# Nanobody design against an AlpA family phage regulatory protein

The target is an AlpA family phage regulatory protein from Chromatiaceae.

Target sequence: MHTPATPRRYLRERALAEHLSVHRSTLRRWVARGLMPAPIRLGLRTVVWDAEEIEHWQAARAAAPRGQPE

Starting nanobody, numbered sequentially along the chain: QVQLQESGGGLVQAGGSLRLSCAVSGSISSILDEDWYRQAPGKQRELVASLDDDGSTRYADSVKGRFTITRDNAKNTVYLQMNSLKPEDTAVYYCHAVVGELLNRVYLYAYWGQGTQVTVSS

Computed backbone of the complex, before any changes:
């Protein structure tokens, strides 16, 4: 069965920073400290994040007692 | 909507050649990455060749020197030229692309084709 597949959605750094309402420098610090999902490399130079993985991570942060990402 | 359609697969003798095509259609603003993957029965899908938006390429070690990925921008089509084919190249080959859509500049989207069978007999 060829079920309709929703294409995977990705966000570049700028779009992700806007999505999270943070500056890009804050996003870079979070990545460097391992406080958010790791980026995905597409091809040689394109670095993106999986939009659904980010949404799941955001939901987990909202539910956590101390707001610490998991 | 964006669709990827592979063609050019088939049955070929070892040492032979095939050229796979992947046509990209739909409302796209840009194509950032185009790849070919393959999956043999019982194995994980593996990257075979990759072409990014500046023309840089990458190949799996098992296909270097035998396979070439190219793009025809006028036709929005990517090709995989496969020379000196071996029985171990037998697999379903999938086209994969990461694109920007015309009316949505926030997200990039990844699409897969449905695959085309390549069978190399000894």
């Amino acid at each position: 069965m060829h079920t309709p597949a929703t294409p995977r959605r990705y966000l570049r750094e700028r779009a992700l920073a806007e999505h999270l309402s943070v500056h890009r420098s804050t996003l870079r610090r979070w990545v460097a400290r391992g406080l958010m999902p790791a980026p995905i490399r597409l091809g040689l130079r394109t670095v993106v994040w999986d939009a659904e993985e980010i949404e799941h991570w955001q939901a987990a942060r909202a539910a956590a007692p101390r707001g610490q990402p998991e | 909507q964006v669709q990827l359609q592979e063609s050019g697969g088939g049955l070929v003798q070892a040492g032979g050649s095939l050229r796979l095509s992947c046509a990209v259609s739909g409302s796209i603003s840009s194509i950032l990455d185009e790849d070919w993957y393959r999956q043999a029965p019982g194995k994980q899908r593996e990257l075979v060749a990759s072409l990014d938006d500046d023309g840089s390429t990458r190949y799996a070690d098992s296909v270097k020197g035998r396979f070439t990925i190219t793009r025809d921008n006028a036709k929005n089509t990517v090709y995989l030229q496969m020379n000196s084919l071996k029985p171990e190249d037998t697999a379903v080959y999938y086209c994969h692309a990461v694109v920007g859509e015309l009316l949505n500049r926030v997200y990039l989207y990844a699409y897969w084709g449905q695959g085309t069978q390549v069978t190399v007999s000894s």

Every structure and every effect on binding described here is a computer prediction, not a measurement.

## Step 1: D35T and R58G

With D35T in CDR1 and R58G in CDR2, computed binding goes up. D35 has no stable contact and R58 only grazes target G43, while their replacements both lie lightly against target L44. The larger changes are elsewhere: binder D52 gains a salt bridge to target R45, L32 meets target R12, and S50 replaces S56 against L44, although A110 loses its backbone hydrogen bond to target R8.

Removing charged side chains beside the uncharged G43 and L44 may let the binder settle better, but neither mutation can be credited alone. Both pass into the new parent.

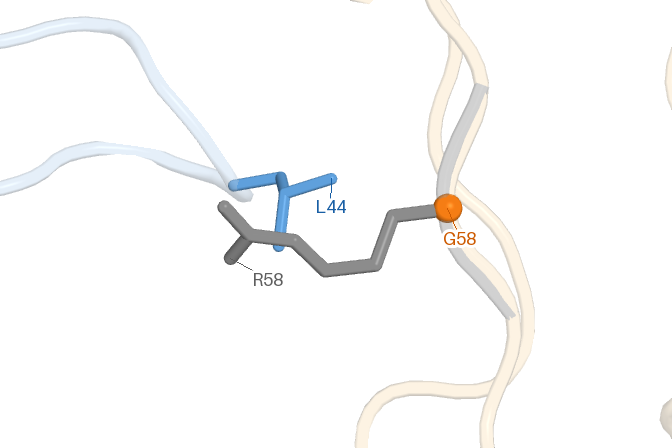
R58G near target L44, with the old binder laid onto the new pose, the old side chain in gray, the new residue in orange and the target in blue. These views use one predicted model apiece and draw its polar contacts as dashes; the description keeps to bonds found in a majority of the models.

## Step 2: L32H and Y109T

Computed binding goes down when L32H in CDR1 is paired with Y109T in CDR3. In the parent, L32 rests against target R12 and Y109 against P7 and R9. The variant cannot be placed reliably, so its contacts are unknown. Either the more polar histidine or the smaller threonine could weaken the packing, and the parent stays.

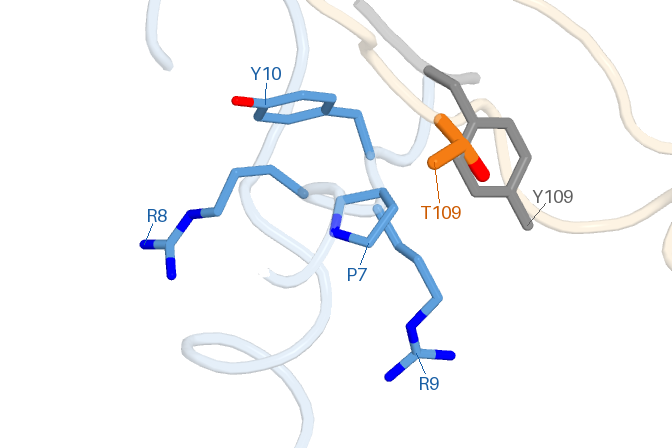
Y109T beside target P7, R8, R9 and Y10.

## Step 3: Y109T

Y109T alone also sends computed binding down, again with an uncertain pose. This mutation is therefore enough to cause a loss without L32H. A tyrosine ring offers a broad face to target P7 and the long side chain of R9, which threonine is probably too short to cover. Y109 is retained.

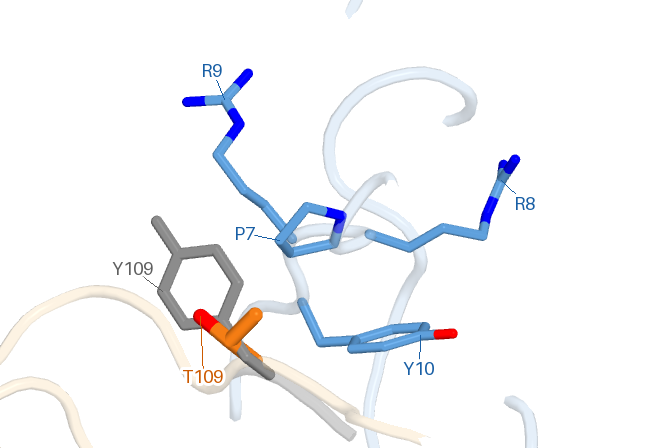
Y109T with target residues P7 to Y10.

## Step 4: D33E

D33E in CDR1 takes computed binding up. The aspartate only brushes the target's turn from L42 to T46. Glutamate lies against G43 and L44, hydrogen bonds to the backbone of L44, R45 and T46, and also bonds to the T46 side chain.

The charge is unchanged, so the likely benefit is reach: an extra methylene brings the carboxylate to the turn's backbone NH groups. Binder L32 loosens from target R12, but the trade is favorable and E33 joins the parent.

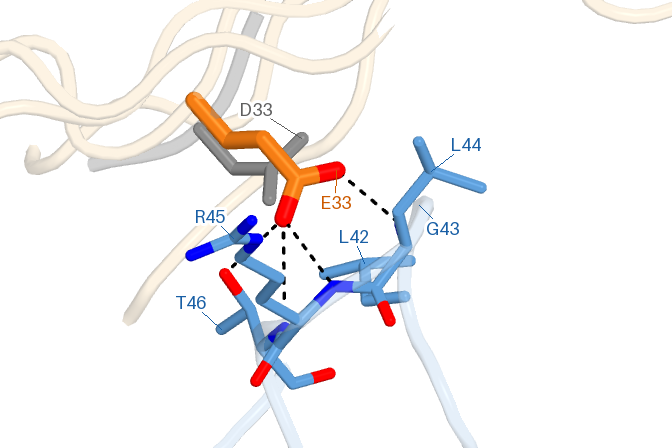
D33E at the target turn formed by L42, G43, L44, R45 and T46.

## Step 5: E33D and T35D

Restoring both starting aspartates through E33D and T35D drives computed binding far down. No dependable pose emerges. The shorter D33 presumably gives up the hydrogen bond network of E33, while D35 puts a charge where threonine skims target L44. The drop is larger than the gain from D33E, which suggests that D35 adds a cost. The variant is discarded.

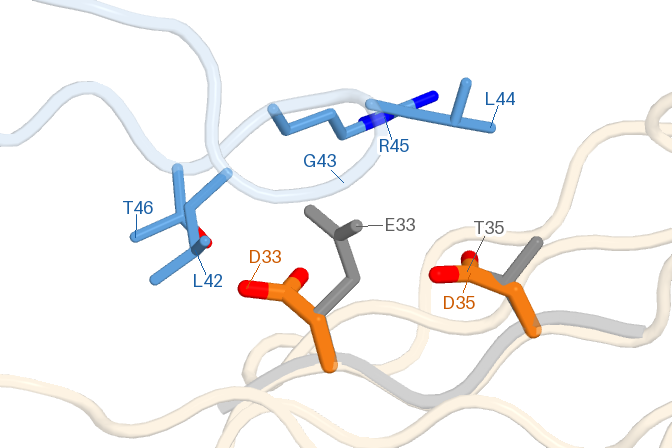
E33D and T35D near target L42 to T46, with the variant laid onto the earlier design's pose.

## Step 6: L32Y and L108F

Computed binding goes down sharply with L32Y in CDR1 and L108F in CDR3. The parent's L32 grazes target R12, while L108 touches Y10 and R12 and forms a backbone hydrogen bond with Y10. Adding aromatic rings at both positions may crowd this shared surface. With no trustworthy pose, the loss cannot be assigned to either mutation, and both leucines remain.

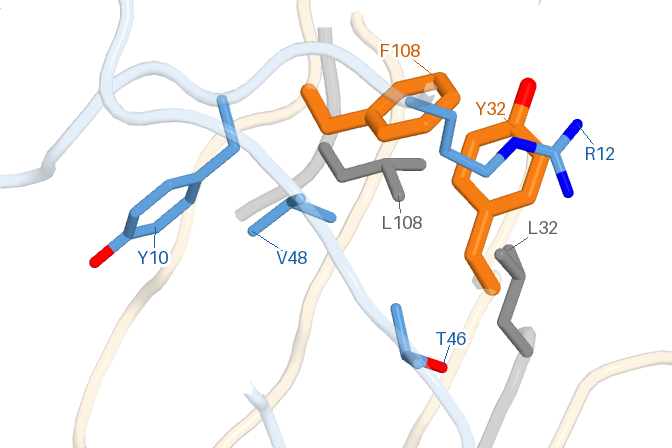
L108F and L32Y with target Y10, R12, T46 and V48.

## Step 7: T35Y

T35Y brings computed binding down by a wide margin. The threonine only skims target L44, whereas tyrosine presses against L42 and G43. Binder L47 also reaches G43, and A110 regains its backbone bond to target R8.

However, binder E33 shifts from G43 toward T46 and loses its hydrogen bonds to the backbone of L44 and R45. The ring seems to displace the glutamate, at a cost that the added contacts do not repay. T35 stays.

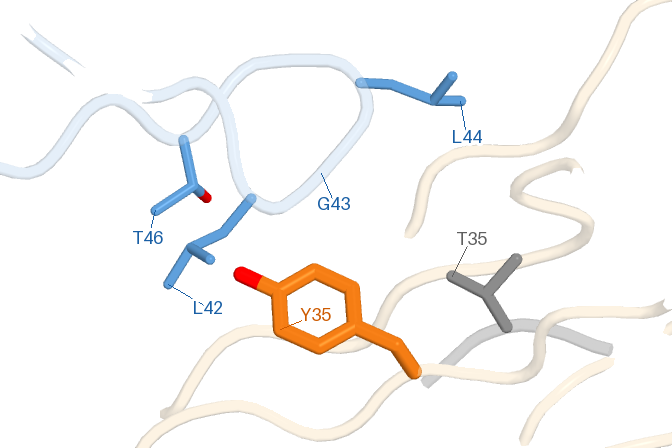
T35Y beside target L42, G43, L44 and T46.

## Step 8: Y107A and Y109W

Combining Y107A and Y109W in CDR3 makes computed binding go far down. Y107 hydrogen bonds to target R9 and lies against R9, L11 and A51, while Y109 covers P7 and R9. Alanine cannot fill the first role, and tryptophan may be too bulky for the second. The pose is unresolved and the two effects cannot be separated, so neither mutation is kept.

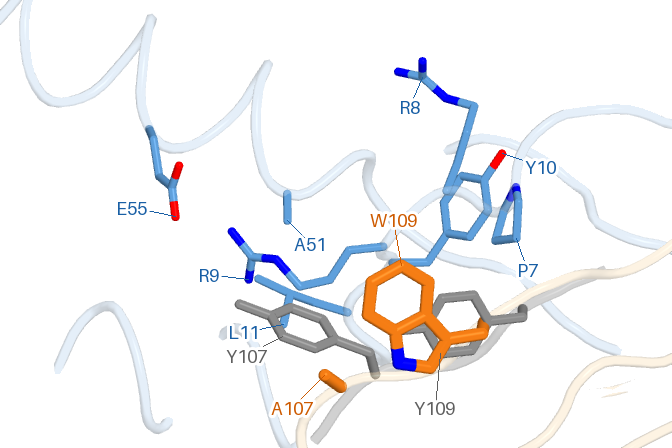
Y109W and Y107A with target P7 to L11, A51 and E55.

## Step 9: Y107R

For Y107R, computed binding goes steeply down, and the model finds no convincing placement. Arginine can form hydrogen bonds, but it lacks the ring that sits against target L11 and A51. It would also bring a positive charge next to target R9. Both differences plausibly hurt, and the parent is unchanged.

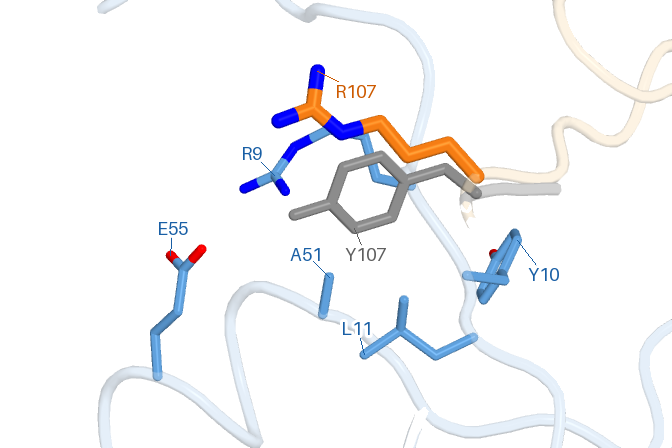
Y107R among target R9, Y10, L11, A51 and E55.

## Step 10: Y111M

Computed binding goes down with Y111M at the end of CDR3. The tyrosine rests against target P7, but methionine makes no lasting contact. Binder Y107 also loses its hydrogen bond to target R9. Aromatic rings pair well with proline, and this one may help steady the neighboring CDR3 residues. The parent keeps Y111.

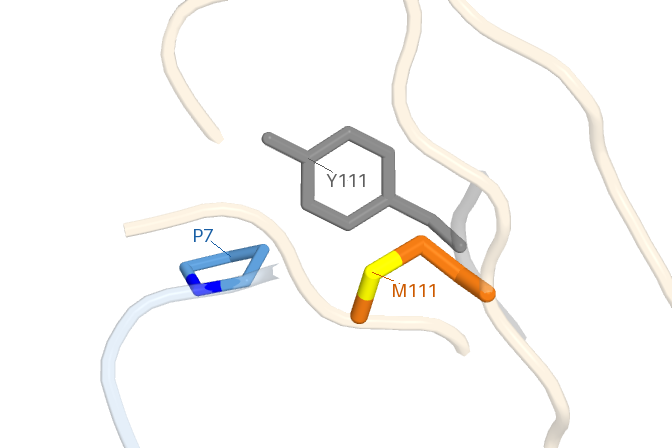
Y111M next to target P7.

## Step 11: L108V

L108V sends computed binding far up. Valine keeps the same contacts as leucine, touching target Y10 and R12 and bonding to the Y10 backbone. Around it, binder L32 returns to R12, and two framework residues engage target G43: Y37 hydrogen bonds to its backbone and L47 settles against it.

The smaller side chain may let the surfaces close together. Valine's preference for an extended backbone should also suit pairing with the target's strand. This variant becomes the parent.

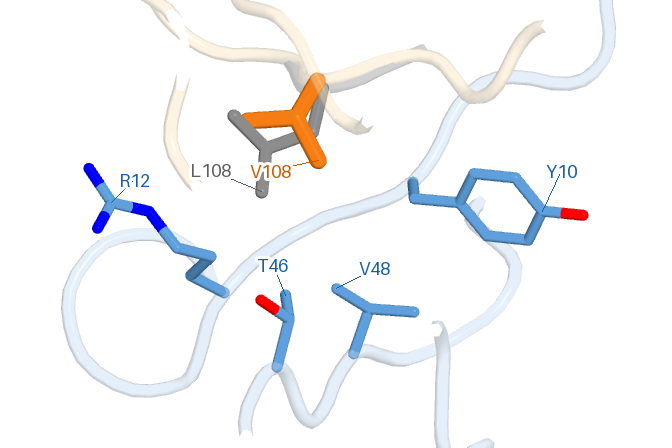
L108V with target Y10, R12, T46 and V48.

## Step 12: V106E

After V106E in CDR3, computed binding goes down heavily. Both valine and glutamate make only glancing contact with target Y10, L11 and A15, so the local contacts explain little. Farther away, binder E33 stops leaning on target R45 and Y37 loses its bond to G43. A carboxylate may be poorly accommodated beside this largely nonpolar patch. V106 is retained.

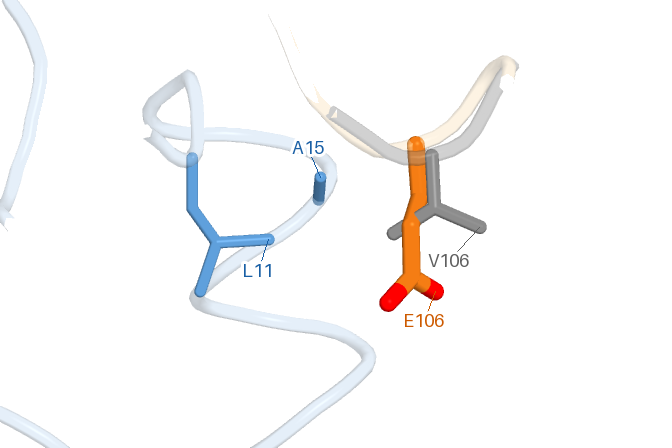
V106E near target L11 and A15.

## Step 13: E33D and T35D

E33D and T35D, now on the parent carrying V108, again take computed binding far down. This time the pose can be read. D33 hydrogen bonds to the backbone of target G43 and L44, but lacks the glutamate's bonds to R45 and T46 and its close fit along the turn. D35, like threonine, only brushes G43 and L44.

Binder L47 leaves target L44, while S50 bonds to the L44 backbone and A110 meets target Y10. These gains apparently cannot compensate, and the pair is dropped.

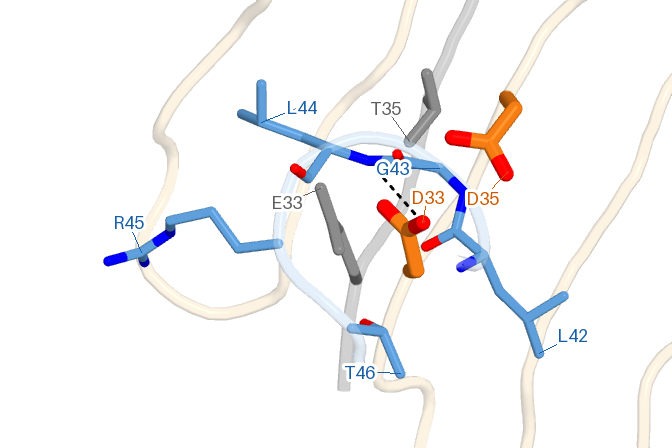
E33D and T35D along target L42 to T46.

## Step 14: Y107W

Y107W pushes computed binding a long way down. Tryptophan still lies against target R9, L11 and A51, but the hydrogen bond to R9 disappears, and binder E33 loses its close contact with target L44. An aromatic ring alone is not enough here. Tyrosine's hydroxyl, its size or both seem to matter, so it stays.

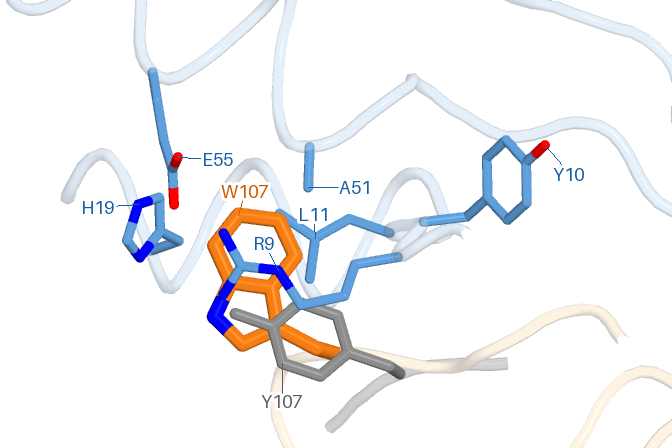
Y107W with target R9, Y10, L11, H19, A51 and E55.

## Step 15: Y109F and A110M

Computed binding goes far down for Y109F with A110M. Phenylalanine preserves the tyrosine's contacts with target P7, R8 and R9. Where alanine only grazes target Y10 and L42, methionine fills in against both and reaches V48.

Meanwhile, binder V98 comes away from L42, and E33 loosens from L44 and R45. The methionine may act as a wedge, although a cost from losing the Y109 hydroxyl cannot be excluded. Neither mutation is carried forward.

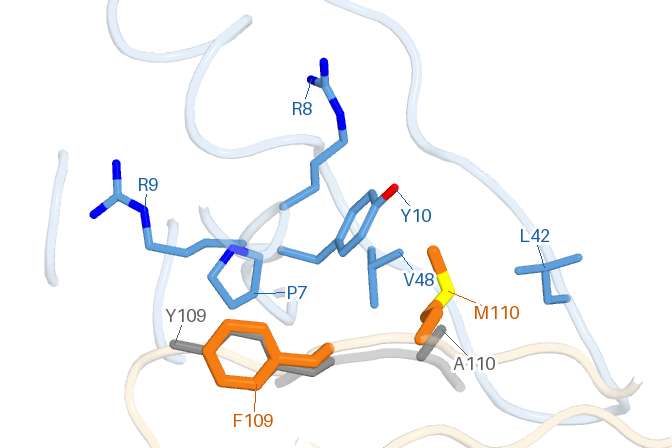
Y109F and A110M with target P7 to Y10, L42 and V48.

## Step 16: Y107M

With Y107M, computed binding goes down steeply and the pose becomes uncertain. Methionine is hydrophobic enough for target L11 and A51, but offers neither a flat ring nor a hydroxyl for R9. Together with the arginine and tryptophan results, this suggests that the site needs both tyrosine's shape and its polar tip. The parent stands.

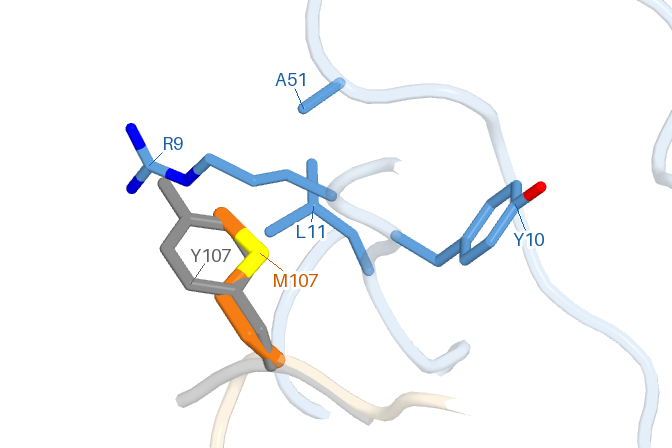
Y107M beside target R9, Y10, L11 and A51.

## Step 17: D52E

D52E in CDR2 moves computed binding down. Glutamate keeps the salt bridge to target R45 and adds closer contact with that side chain. However, binder E33 loosens from R45, Y37 loses its hydrogen bond to target G43, and L47 comes away from G43. Aspartate already reaches its partner, so extra length may simply push the target's turn out of position. D52 stays.

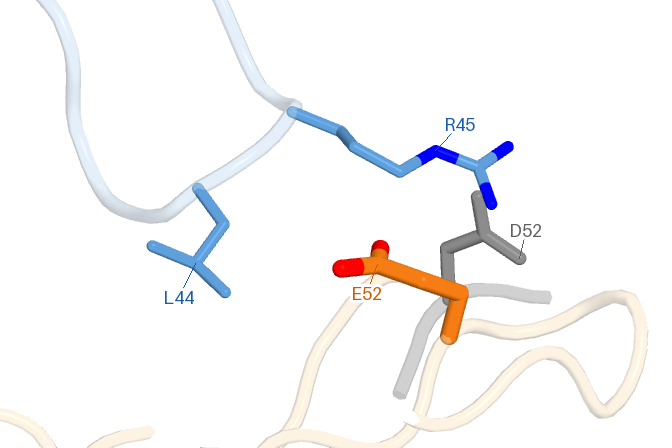
D52E with target L44 and R45.

## Step 18: S56V and E101L

Computed binding goes up with S56V in CDR2 and E101L in CDR3. Serine only grazes target R45, whereas valine rests against it, plausibly along the nonpolar part of the side chain. Position 101 has no stable target contact before or after. The new contact makes S56V the easier explanation, but the mutations are not tested separately and E101L could act indirectly. Both are kept.

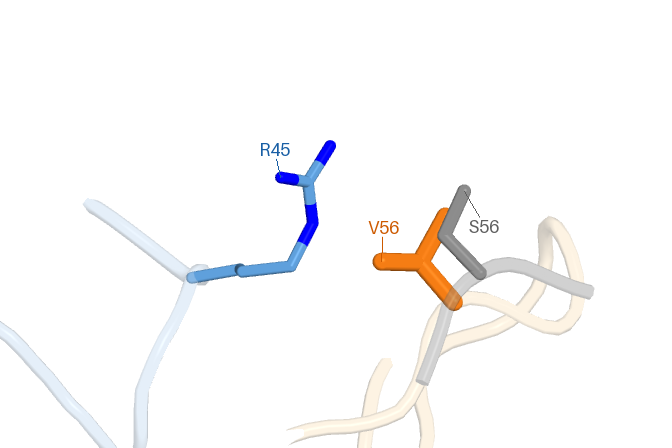
S56V next to target R45.

## The final design

The best design is the step 18 variant, which carries D33E, D35T, S56V, R58G, E101L and L108V. Its computed binding is far above that of the starting nanobody, and its interface is predicted with confidence.

Final sequence: QVQLQESGGGLVQAGGSLRLSCAVSGSISSILEETWYRQAPGKQRELVASLDDDGVTGYADSVKGRFTITRDNAKNTVYLQMNSLKPEDTAVYYCHAVVGLLLNRVYVYAYWGQGTQVTVSS

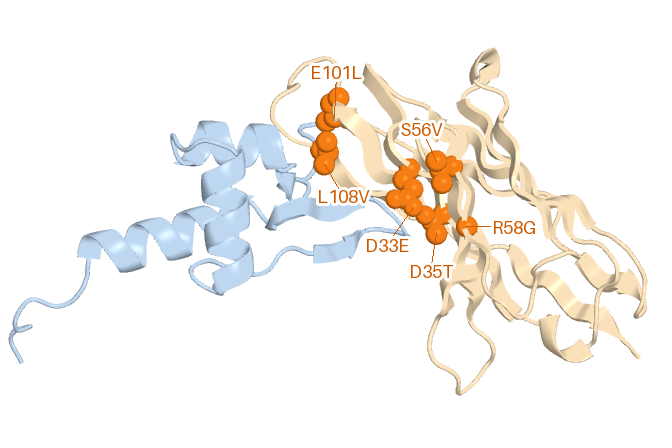
The final complex, with the target in pale blue, the binder in pale orange and side chains that differ from the start as orange spheres.

## What this target wants from a binder

The predictions favor a binder that holds two target segments at once. Along P7 to R12, they favor tyrosine at binder position 107 to bond with R9 and cover L11 and A51, a compact valine at 108 paired with the Y10 backbone, and a ring at 109 over P7 and R9. L32 adds contact with R12. Y111 and V106 are also worth keeping, although neither is a main contact in the final model.

At the L42 to T46 turn, the predictions favor glutamate at binder position 33 to reach the backbone, and the shorter aspartate at 52 for the salt bridge to R45. A small, neutral residue suits 35. Y37, L47, S50, V56 and V98 complete the fit around the turn.

The predictions argue against replacing Y107, shortening 33 or 109, lengthening 52, placing a ring at 35, or putting an acid at 106 and probably at 35. Added bulk at 32, 108 and 110 is suspect, though tested only in combinations. Extra contacts are a poor guide on this target: several variants gain them while loosening E33 from the turn, and their computed binding goes down.